User: What is the target, and where does the antibody sit on it?

Advisor: It is a DUF222 domain-containing protein from Geodermatophilaceae, possibly just one domain of it. The site spans helical stretches and the loop between them. All structures and binding outcomes here come from computation rather than measurement.

User: The target sequence is: MTTLPADLLPEIDRRITAAHSALGTARTGFTEYPTGEALTECETAEATLNELLELRFALTRGVGGAHSRALARARAA

The starting antibody Fv, numbered sequentially along each chain, is: VH: EVQLVQSGAEVKKPGDSLKISCKGSGYNFTRYAIGWVRQKPGKGLEWMGIIFPRYGGIRYSPSSLGQVSISVDKSISTAYLQWSSLKASDTAMYYCARYQWSRSGGKPHLYPDYWGQGTLVTVSS VL: QSVLTQPPSVSAAPGQKVTISCSGSNSNIGKNHVSWYQQLPETAPKLLIYENNKRPSGIPDRFSGSKSGTSATLGITGLQTGDEADYYCGTTSPKDLISVFGTGTKVTVL

Folding the sequences together gives this model.
Amino acid sequence: MTTLPADLLPEIDRRITAAHSALGTARTGFTEYPTGEALTECETAEATLNELLELRFALTRGVGGAHSRALARARAA
Amino acid sequence: EVQLVQSGAEVKKPGDSLKISCKGSGYNFTRYAIGWVRQKPGKGLEWMGIIFPRYGGIRYSPSSLGQVSISVDKSISTAYLQWSSLKASDTAMYYCARYQWSRSGGKPHLYPDYWGQGTLVTVSS
Amino acid sequence: QSVLTQPPSVSAAPGQKVTISCSGSNSNIGKNHVSWYQQLPETAPKLLIYENNKRPSGIPDRFSGSKSGTSATLGITGLQTGDEADYYCGTTSPKDLISVFGTGTKVTVL
């Protein structure tokens, strides 16, 4: 039995908020002291945020295979 | 196709200000760093600095730090190099270059893969 | 920041091979990838070799690169008059985001 999409959205939204904050922190660090490590932190934070946004979009937009895969990804996280 | 089109040649006097430009097209401008490289008459290539448009970080060479300013306007896919007060020793060809940042194979590597046509800056009294 | 040293010039007859050395240190060539650039007369530099020995699309296989220790080498076989140019090695530290170019080598076709 799959969990309904609405049950997962509050946790996904909390993770989106945290990822957005992490990206802001990483950008500030990179701007203040540019290193390859700080750049990687920016890229990683943005990738995490984008993955969560894509997951949220898939959870809210559909029924079928894309929706089922989004539910599986949300549960595994 | 990837293109970097630079602003035209400049003839200036010592003490003048100047801002030259480099417009990128044919790719997602914010995904790649832009570096500036100067070549003084009869000399080799000298790296001046790099900017990462997506995240805003800038790194300068020791000789460029405090002497020039690197910036971008992401809305028009354009990088800039500017001086508040030119010196005769600033006479050079200035190139912009797109820097490829790759993580394939686990180790990051960064190198200029496409170059602008150059902007000749001549500073003389 | 360091300097990458190249011979000022090399020359050979058409069809022959030239090699161009690029000498650095542990802090640049020793830990970072080397790239090579061709600058034809009155033109912008063009990428010739990246990641020590890889050729971008459109670069013929008579151009080759290698790296050993703190040195790198560009090889050009089957030398042609169109190869007459300045050649630069370069490294970028992915850690420090600092780039450096070699002193340049003029290739003359005899």

Heavy-chain Tyr55, in CDR-H2, lies against target Arg27, Phe30, Leu39, Cys42, Glu43 and Glu46, and hydrogen-bonds to Thr31 and Glu46. Evaluate Tyr55Ile: is predicted binding better, worse or equivalent?

Advisor: Far worse, with no reliable pose. Isoleucine lacks the broad ring and hydroxyl that probably suit this partly greasy, partly polar patch.

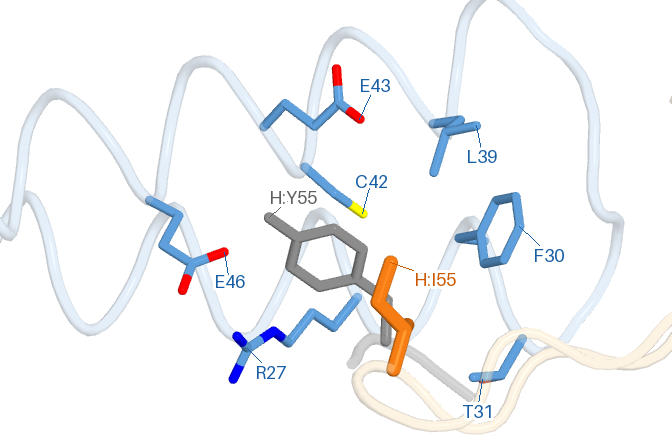
Heavy-chain Tyr55Ile near target Phe30, Leu39 and Glu46, with the old side chain gray, the new one orange and target residues blue. Only one of the repeated predictions is pictured each time, with dashes for its possible hydrogen bonds; some don't hold up in repeat predictions, and the text doesn't count them.

User: Heavy-chain Arg54 forms a salt bridge with target Glu46, while light-chain Pro94 grazes target Gly36. True or false: Arg54Tyr with Pro94Thr strengthens predicted binding.

Advisor: False; it weakens, and the pose is uncertain. Losing the charge pair could explain this, but so could loosening CDR-L3.

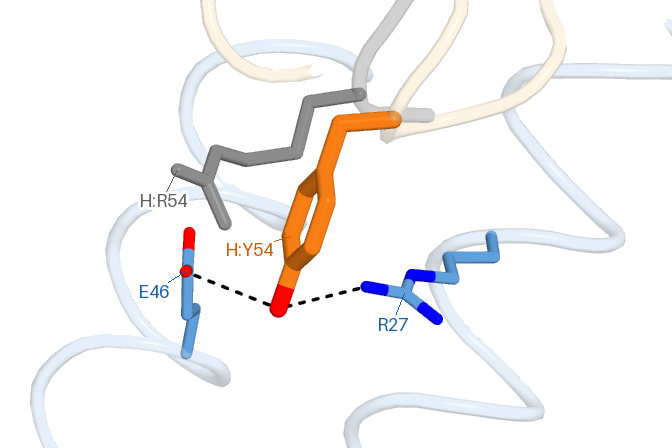
Heavy-chain Arg54Tyr beside target Arg27 and Glu46.

User: Heavy-chain Tyr111 has no lasting target contact, and light-chain Asp96 brushes target Pro34. Is binding predicted to improve with Tyr111Trp plus Asp96Thr?

Advisor: Yes, and this variant becomes the incumbent, the design to beat. Trp111 stays off the target and Thr96 still only brushes Pro34, so contacts don't explain the gain, and neither swap can be credited alone.

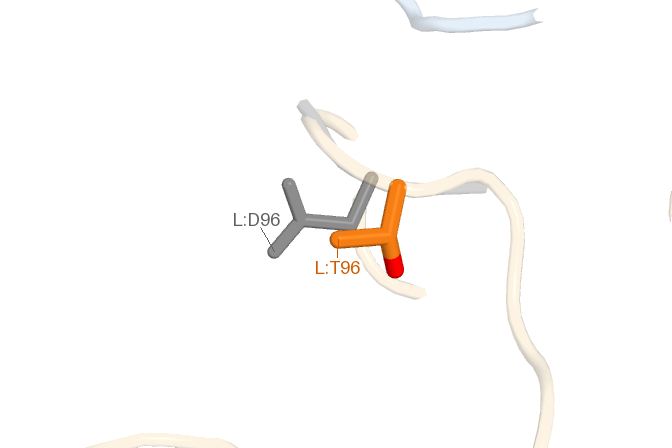
Light-chain Asp96Thr, with no target residue close enough to draw.

User: Heavy-chain Arg103, in CDR-H3, rests on and hydrogen-bonds to target Thr40 and forms a salt bridge with Glu43. Summarise the predicted consequence of Arg103His.

Advisor: Greatly reduced binding, without a dependable pose. Histidine is shorter and mostly neutral, so it probably cannot replace that salt bridge.

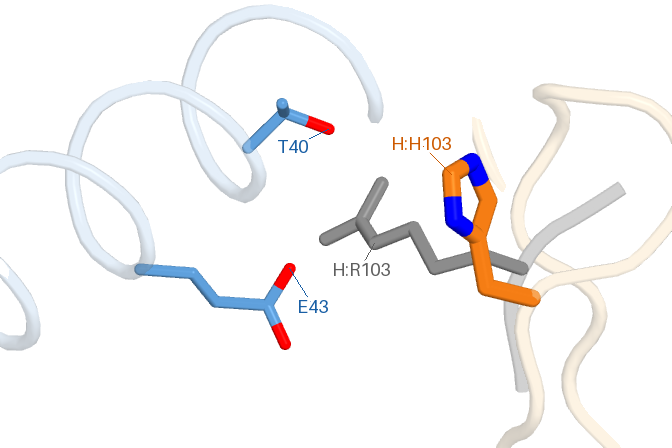
Heavy-chain Arg103His, laid onto the incumbent's pose, beside target Thr40 and Glu43.

User: Evaluate light-chain Pro94Leu, at the proline grazing target Gly36: better, worse or equivalent?

Advisor: A far worse predicted binder, with no settled placement. Both replacements at this position remove proline's backbone constraint, which may shape CDR-L3 against the target loop.

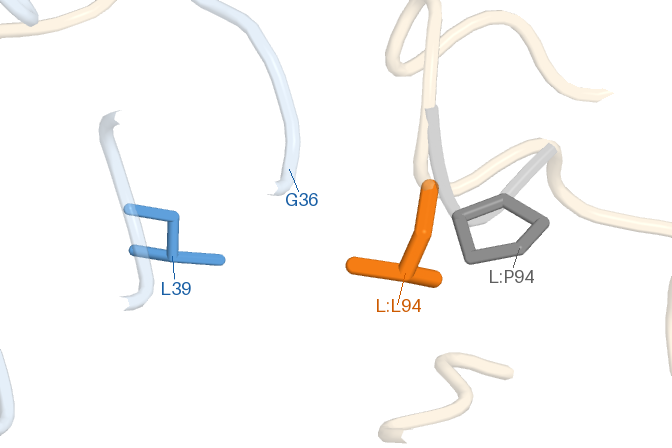
Light-chain Pro94Leu, overlaid on the incumbent's pose, near target Gly36 and Leu39.

User: Light-chain Ile98, also in CDR-L3, makes no persistent target contact. True or false: Ile98Glu strengthens binding.

Advisor: True, predicted binding improves, and the swap joins the incumbent. Glu98 makes no persistent contact either, so the interface offers no direct explanation.

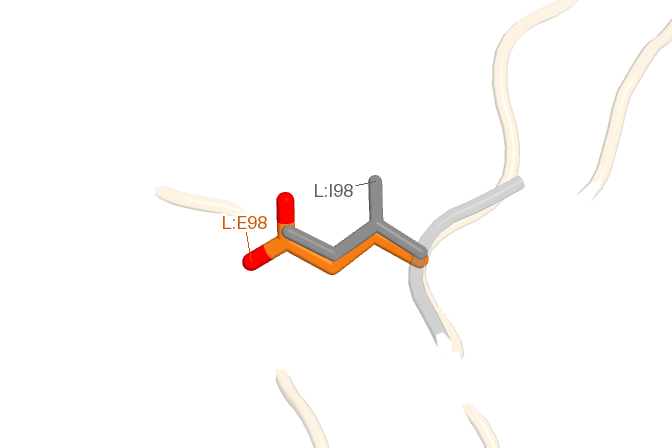
Light-chain Ile98Glu, with no target residue near enough to show.

User: Heavy-chain Ile58 skims target Pro34, and heavy-chain Arg103 holds target Thr40 and Glu43. Does the antibody bind better with Ile58Leu and Arg103Tyr together?

Advisor: No, it is predicted to bind far worse, and no trustworthy pose emerges. Tyrosine cannot supply arginine's positive charge, though the leucine may also contribute.

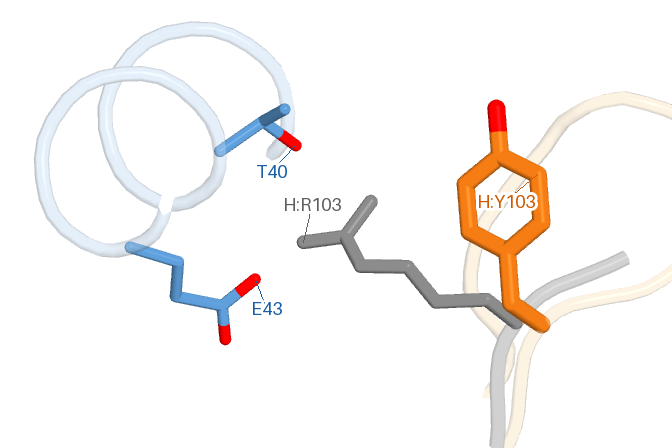
Heavy-chain Arg103Tyr, placed on the incumbent's pose, beside target Thr40 and Glu43.

User: Summarise the consequence of heavy-chain Arg103His on the present incumbent, where the arginine still engages target Thr40 and Glu43.

Advisor: Predicted binding again falls sharply. His103 only grazes Thr40. Target Glu43 gains a hydrogen bond from heavy-chain Tyr55 and packing from heavy-chain Trp101, but these apparently cannot make up for arginine's reach and charge.

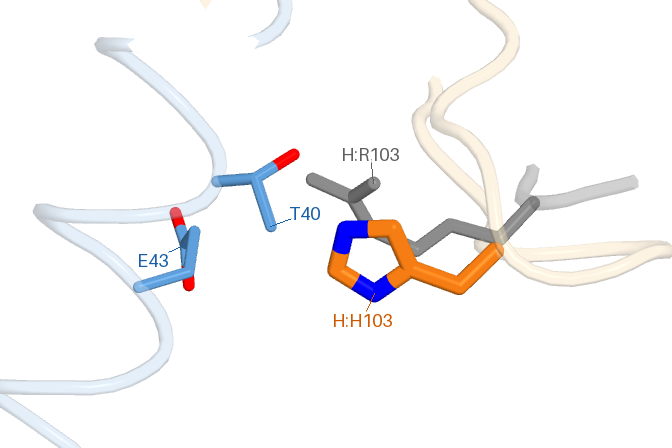
Heavy-chain Arg103His with target Thr40 and Glu43.

User: Light-chain His33, in CDR-L1, has no stable contact with the target. Evaluate His33Ser: better, worse or equivalent?

Advisor: Far worse in the prediction, with an unresolved pose. No lost target contact accounts for it; the histidine may support neighbouring binding loops.

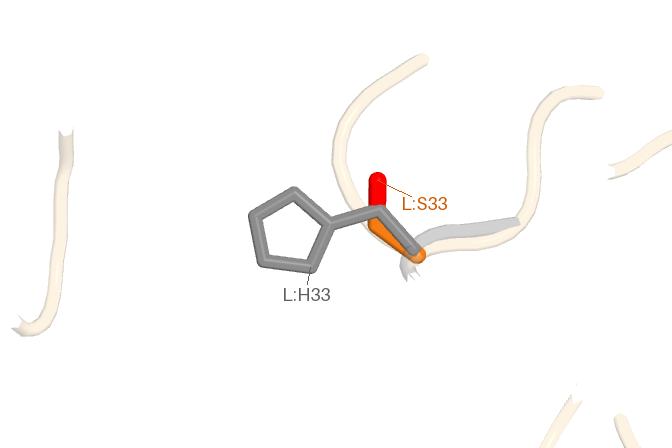
Light-chain His33Ser, laid onto the incumbent's pose, with no target residue in drawing range.

User: True or false: heavy-chain Ile58Thr, at the residue skimming target Pro34, strengthens binding.

Advisor: False; predicted binding gets much weaker. Thr58 skims Pro34 just as isoleucine does, so the cause may be internal, perhaps poorer hydrophobic support for CDR-H2.

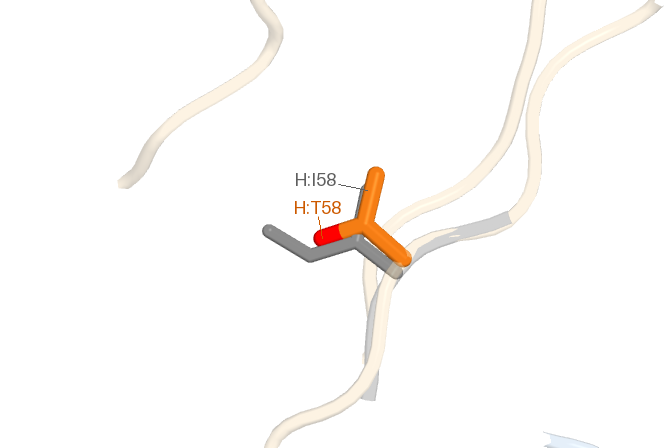
Heavy-chain Ile58Thr, with no target residue close enough to draw.

User: Heavy-chain Tyr99, at the base of CDR-H3, makes no sustained target contact. Does Tyr99Gly give better binding?

Advisor: Yes, better in the model, and it is carried forward. Gly99 stays off the target, but nearby Trp101 gains packing against target Leu39 and Glu43 and a hydrogen bond to Glu43, partly restoring contacts seen in the starting design. Removing the ring may let the loop seat its tryptophan better.

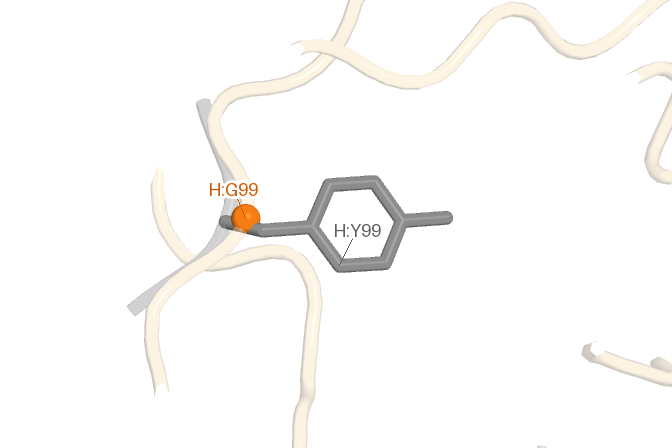
Heavy-chain Tyr99Gly, with no target residue near enough to show.

User: Heavy-chain Arg59 hydrogen-bonds to the backbone of target Pro34, and heavy-chain Pro108 sits against target Gly36 and Leu39. Summarise the consequence of Arg59Pro with Pro108Ile.

Advisor: Reduced predicted binding. Pro59 leans on Pro34 without the hydrogen bond, while Ile108 keeps both contacts. The missing bond is a plausible cause, but either swap could also reshape its loop.

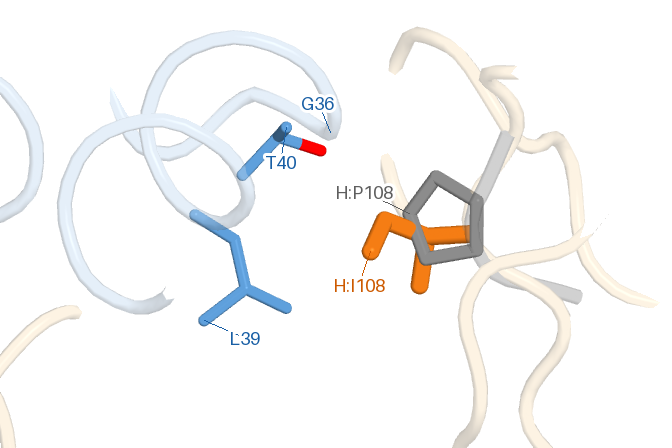
Heavy-chain Pro108Ile near target Gly36, Leu39 and Thr40.

User: Evaluate heavy-chain Pro108Tyr alone, replacing that proline against target Gly36 and Leu39: better, worse or equivalent?

Advisor: A far worse predicted binder. Tyr108 contacts Leu39 and Glu43 and hydrogen-bonds to Glu43. However, heavy-chain Trp101 loses its Leu39 packing and Glu43 hydrogen bond, and heavy-chain Arg103 loses its hydrogen bond to target Thr40. The bulky ring seems to gain contacts by displacing its neighbours.

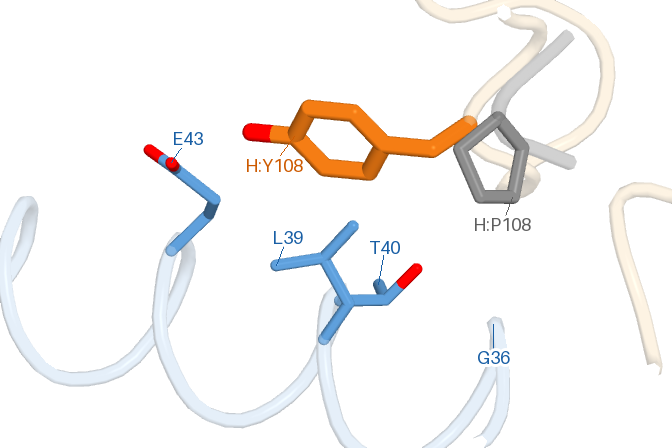
Heavy-chain Pro108Tyr among target Gly36, Leu39, Thr40 and Glu43.

User: Heavy-chain Gly106 lightly touches target Thr40. True or false: Gly106Tyr strengthens binding.

Advisor: False; computed binding is much weaker, and the pose is unreliable. This part of CDR-H3 may need glycine's small size or backbone freedom.

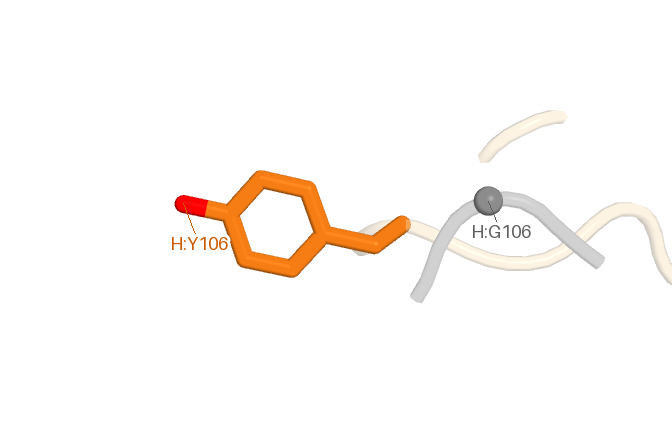
Heavy-chain Gly106Tyr, overlaid on the incumbent's pose, with no target residue in drawing range.

User: Does the antibody bind better with heavy-chain Ile58Gly, again at the light contact with target Pro34?

Advisor: No, far worse by prediction. Gly58 just brushes target Phe30 and Pro34. Heavy-chain Trp101 comes off target Leu39, and heavy-chain Arg103 loses its hold on target Thr40. Such remote losses suggest that isoleucine helps position the wider binding surface.

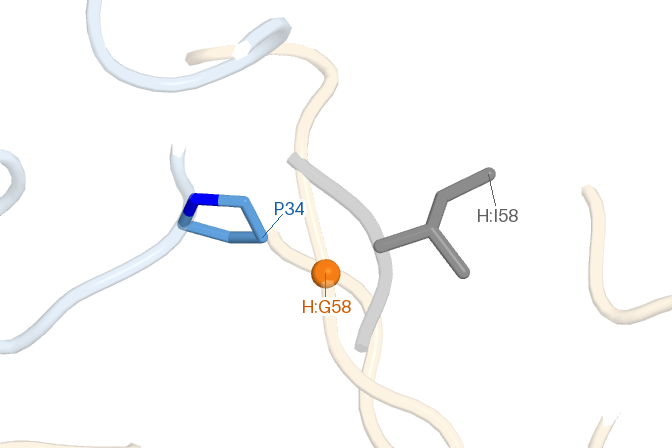
Heavy-chain Ile58Gly beside target Pro34.

User: Heavy-chain Tyr55 still covers the target patch around Phe30 and Leu39, with hydrogen bonds to Thr31 and Glu46. Summarise the consequence of Tyr55Met.

Advisor: Greatly reduced predicted binding, with no convincing pose. Like isoleucine, methionine is hydrophobic but has neither ring nor hydroxyl, so greasiness alone seems insufficient.

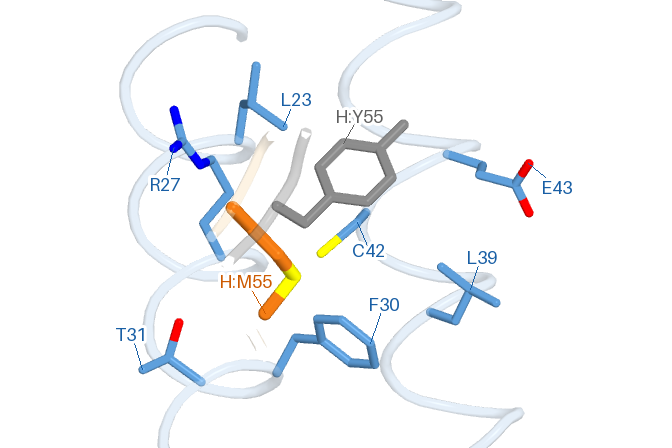
Heavy-chain Tyr55Met, laid onto the incumbent's pose, near target Arg27, Phe30, Leu39 and Glu43.

User: Which design is best overall?

Advisor: The incumbent carrying heavy-chain Tyr99Gly and Tyr111Trp with light-chain Asp96Thr and Ile98Glu. It is predicted to bind far better than the start, and its interface is modelled with confidence.

Its sequence is: VH: EVQLVQSGAEVKKPGDSLKISCKGSGYNFTRYAIGWVRQKPGKGLEWMGIIFPRYGGIRYSPSSLGQVSISVDKSISTAYLQWSSLKASDTAMYYCARGQWSRSGGKPHLWPDYWGQGTLVTVSS VL: QSVLTQPPSVSAAPGQKVTISCSGSNSNIGKNHVSWYQQLPETAPKLLIYENNKRPSGIPDRFSGSKSGTSATLGITGLQTGDEADYYCGTTSPKTLESVFGTGTKVTVL

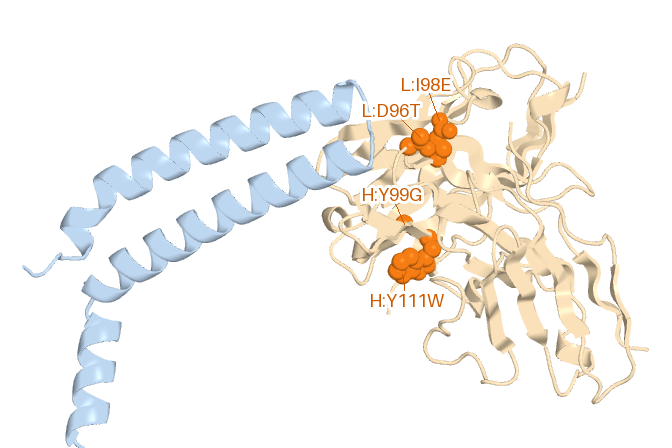
The final complex, with the target pale blue, the binder pale orange and side chains that differ from the start as orange spheres.

User: What does this target want from a binder?

Advisor: The predictions favor aromatic cover for target Phe30 and Leu39, supplied by heavy-chain Phe52, Tyr55 and Trp101, with the latter two also hydrogen-bonding to target Glu46 and Glu43 respectively. They favor long, positive side chains facing those glutamates: heavy-chain Arg103 for Glu43 and, less certainly, Arg54 for Glu46.

The target loop takes backbone hydrogen bonds, at Pro34 from heavy-chain Arg59 and at Gly36 from light-chain Pro94 and Lys95. Light-chain Leu97 and heavy-chain Pro108 add nonpolar packing there.

Avoid trading heavy-chain Tyr55 for an aliphatic residue, removing the charge at heavy-chain 103, or adding bulky rings at heavy-chain 106 and 108. The predictions also favor keeping heavy-chain Ile58 and light-chain His33 and Pro94. The modelled gains all come from positions with little or no target contact, so such positions are worth exploring, individually and with the main contacts left intact.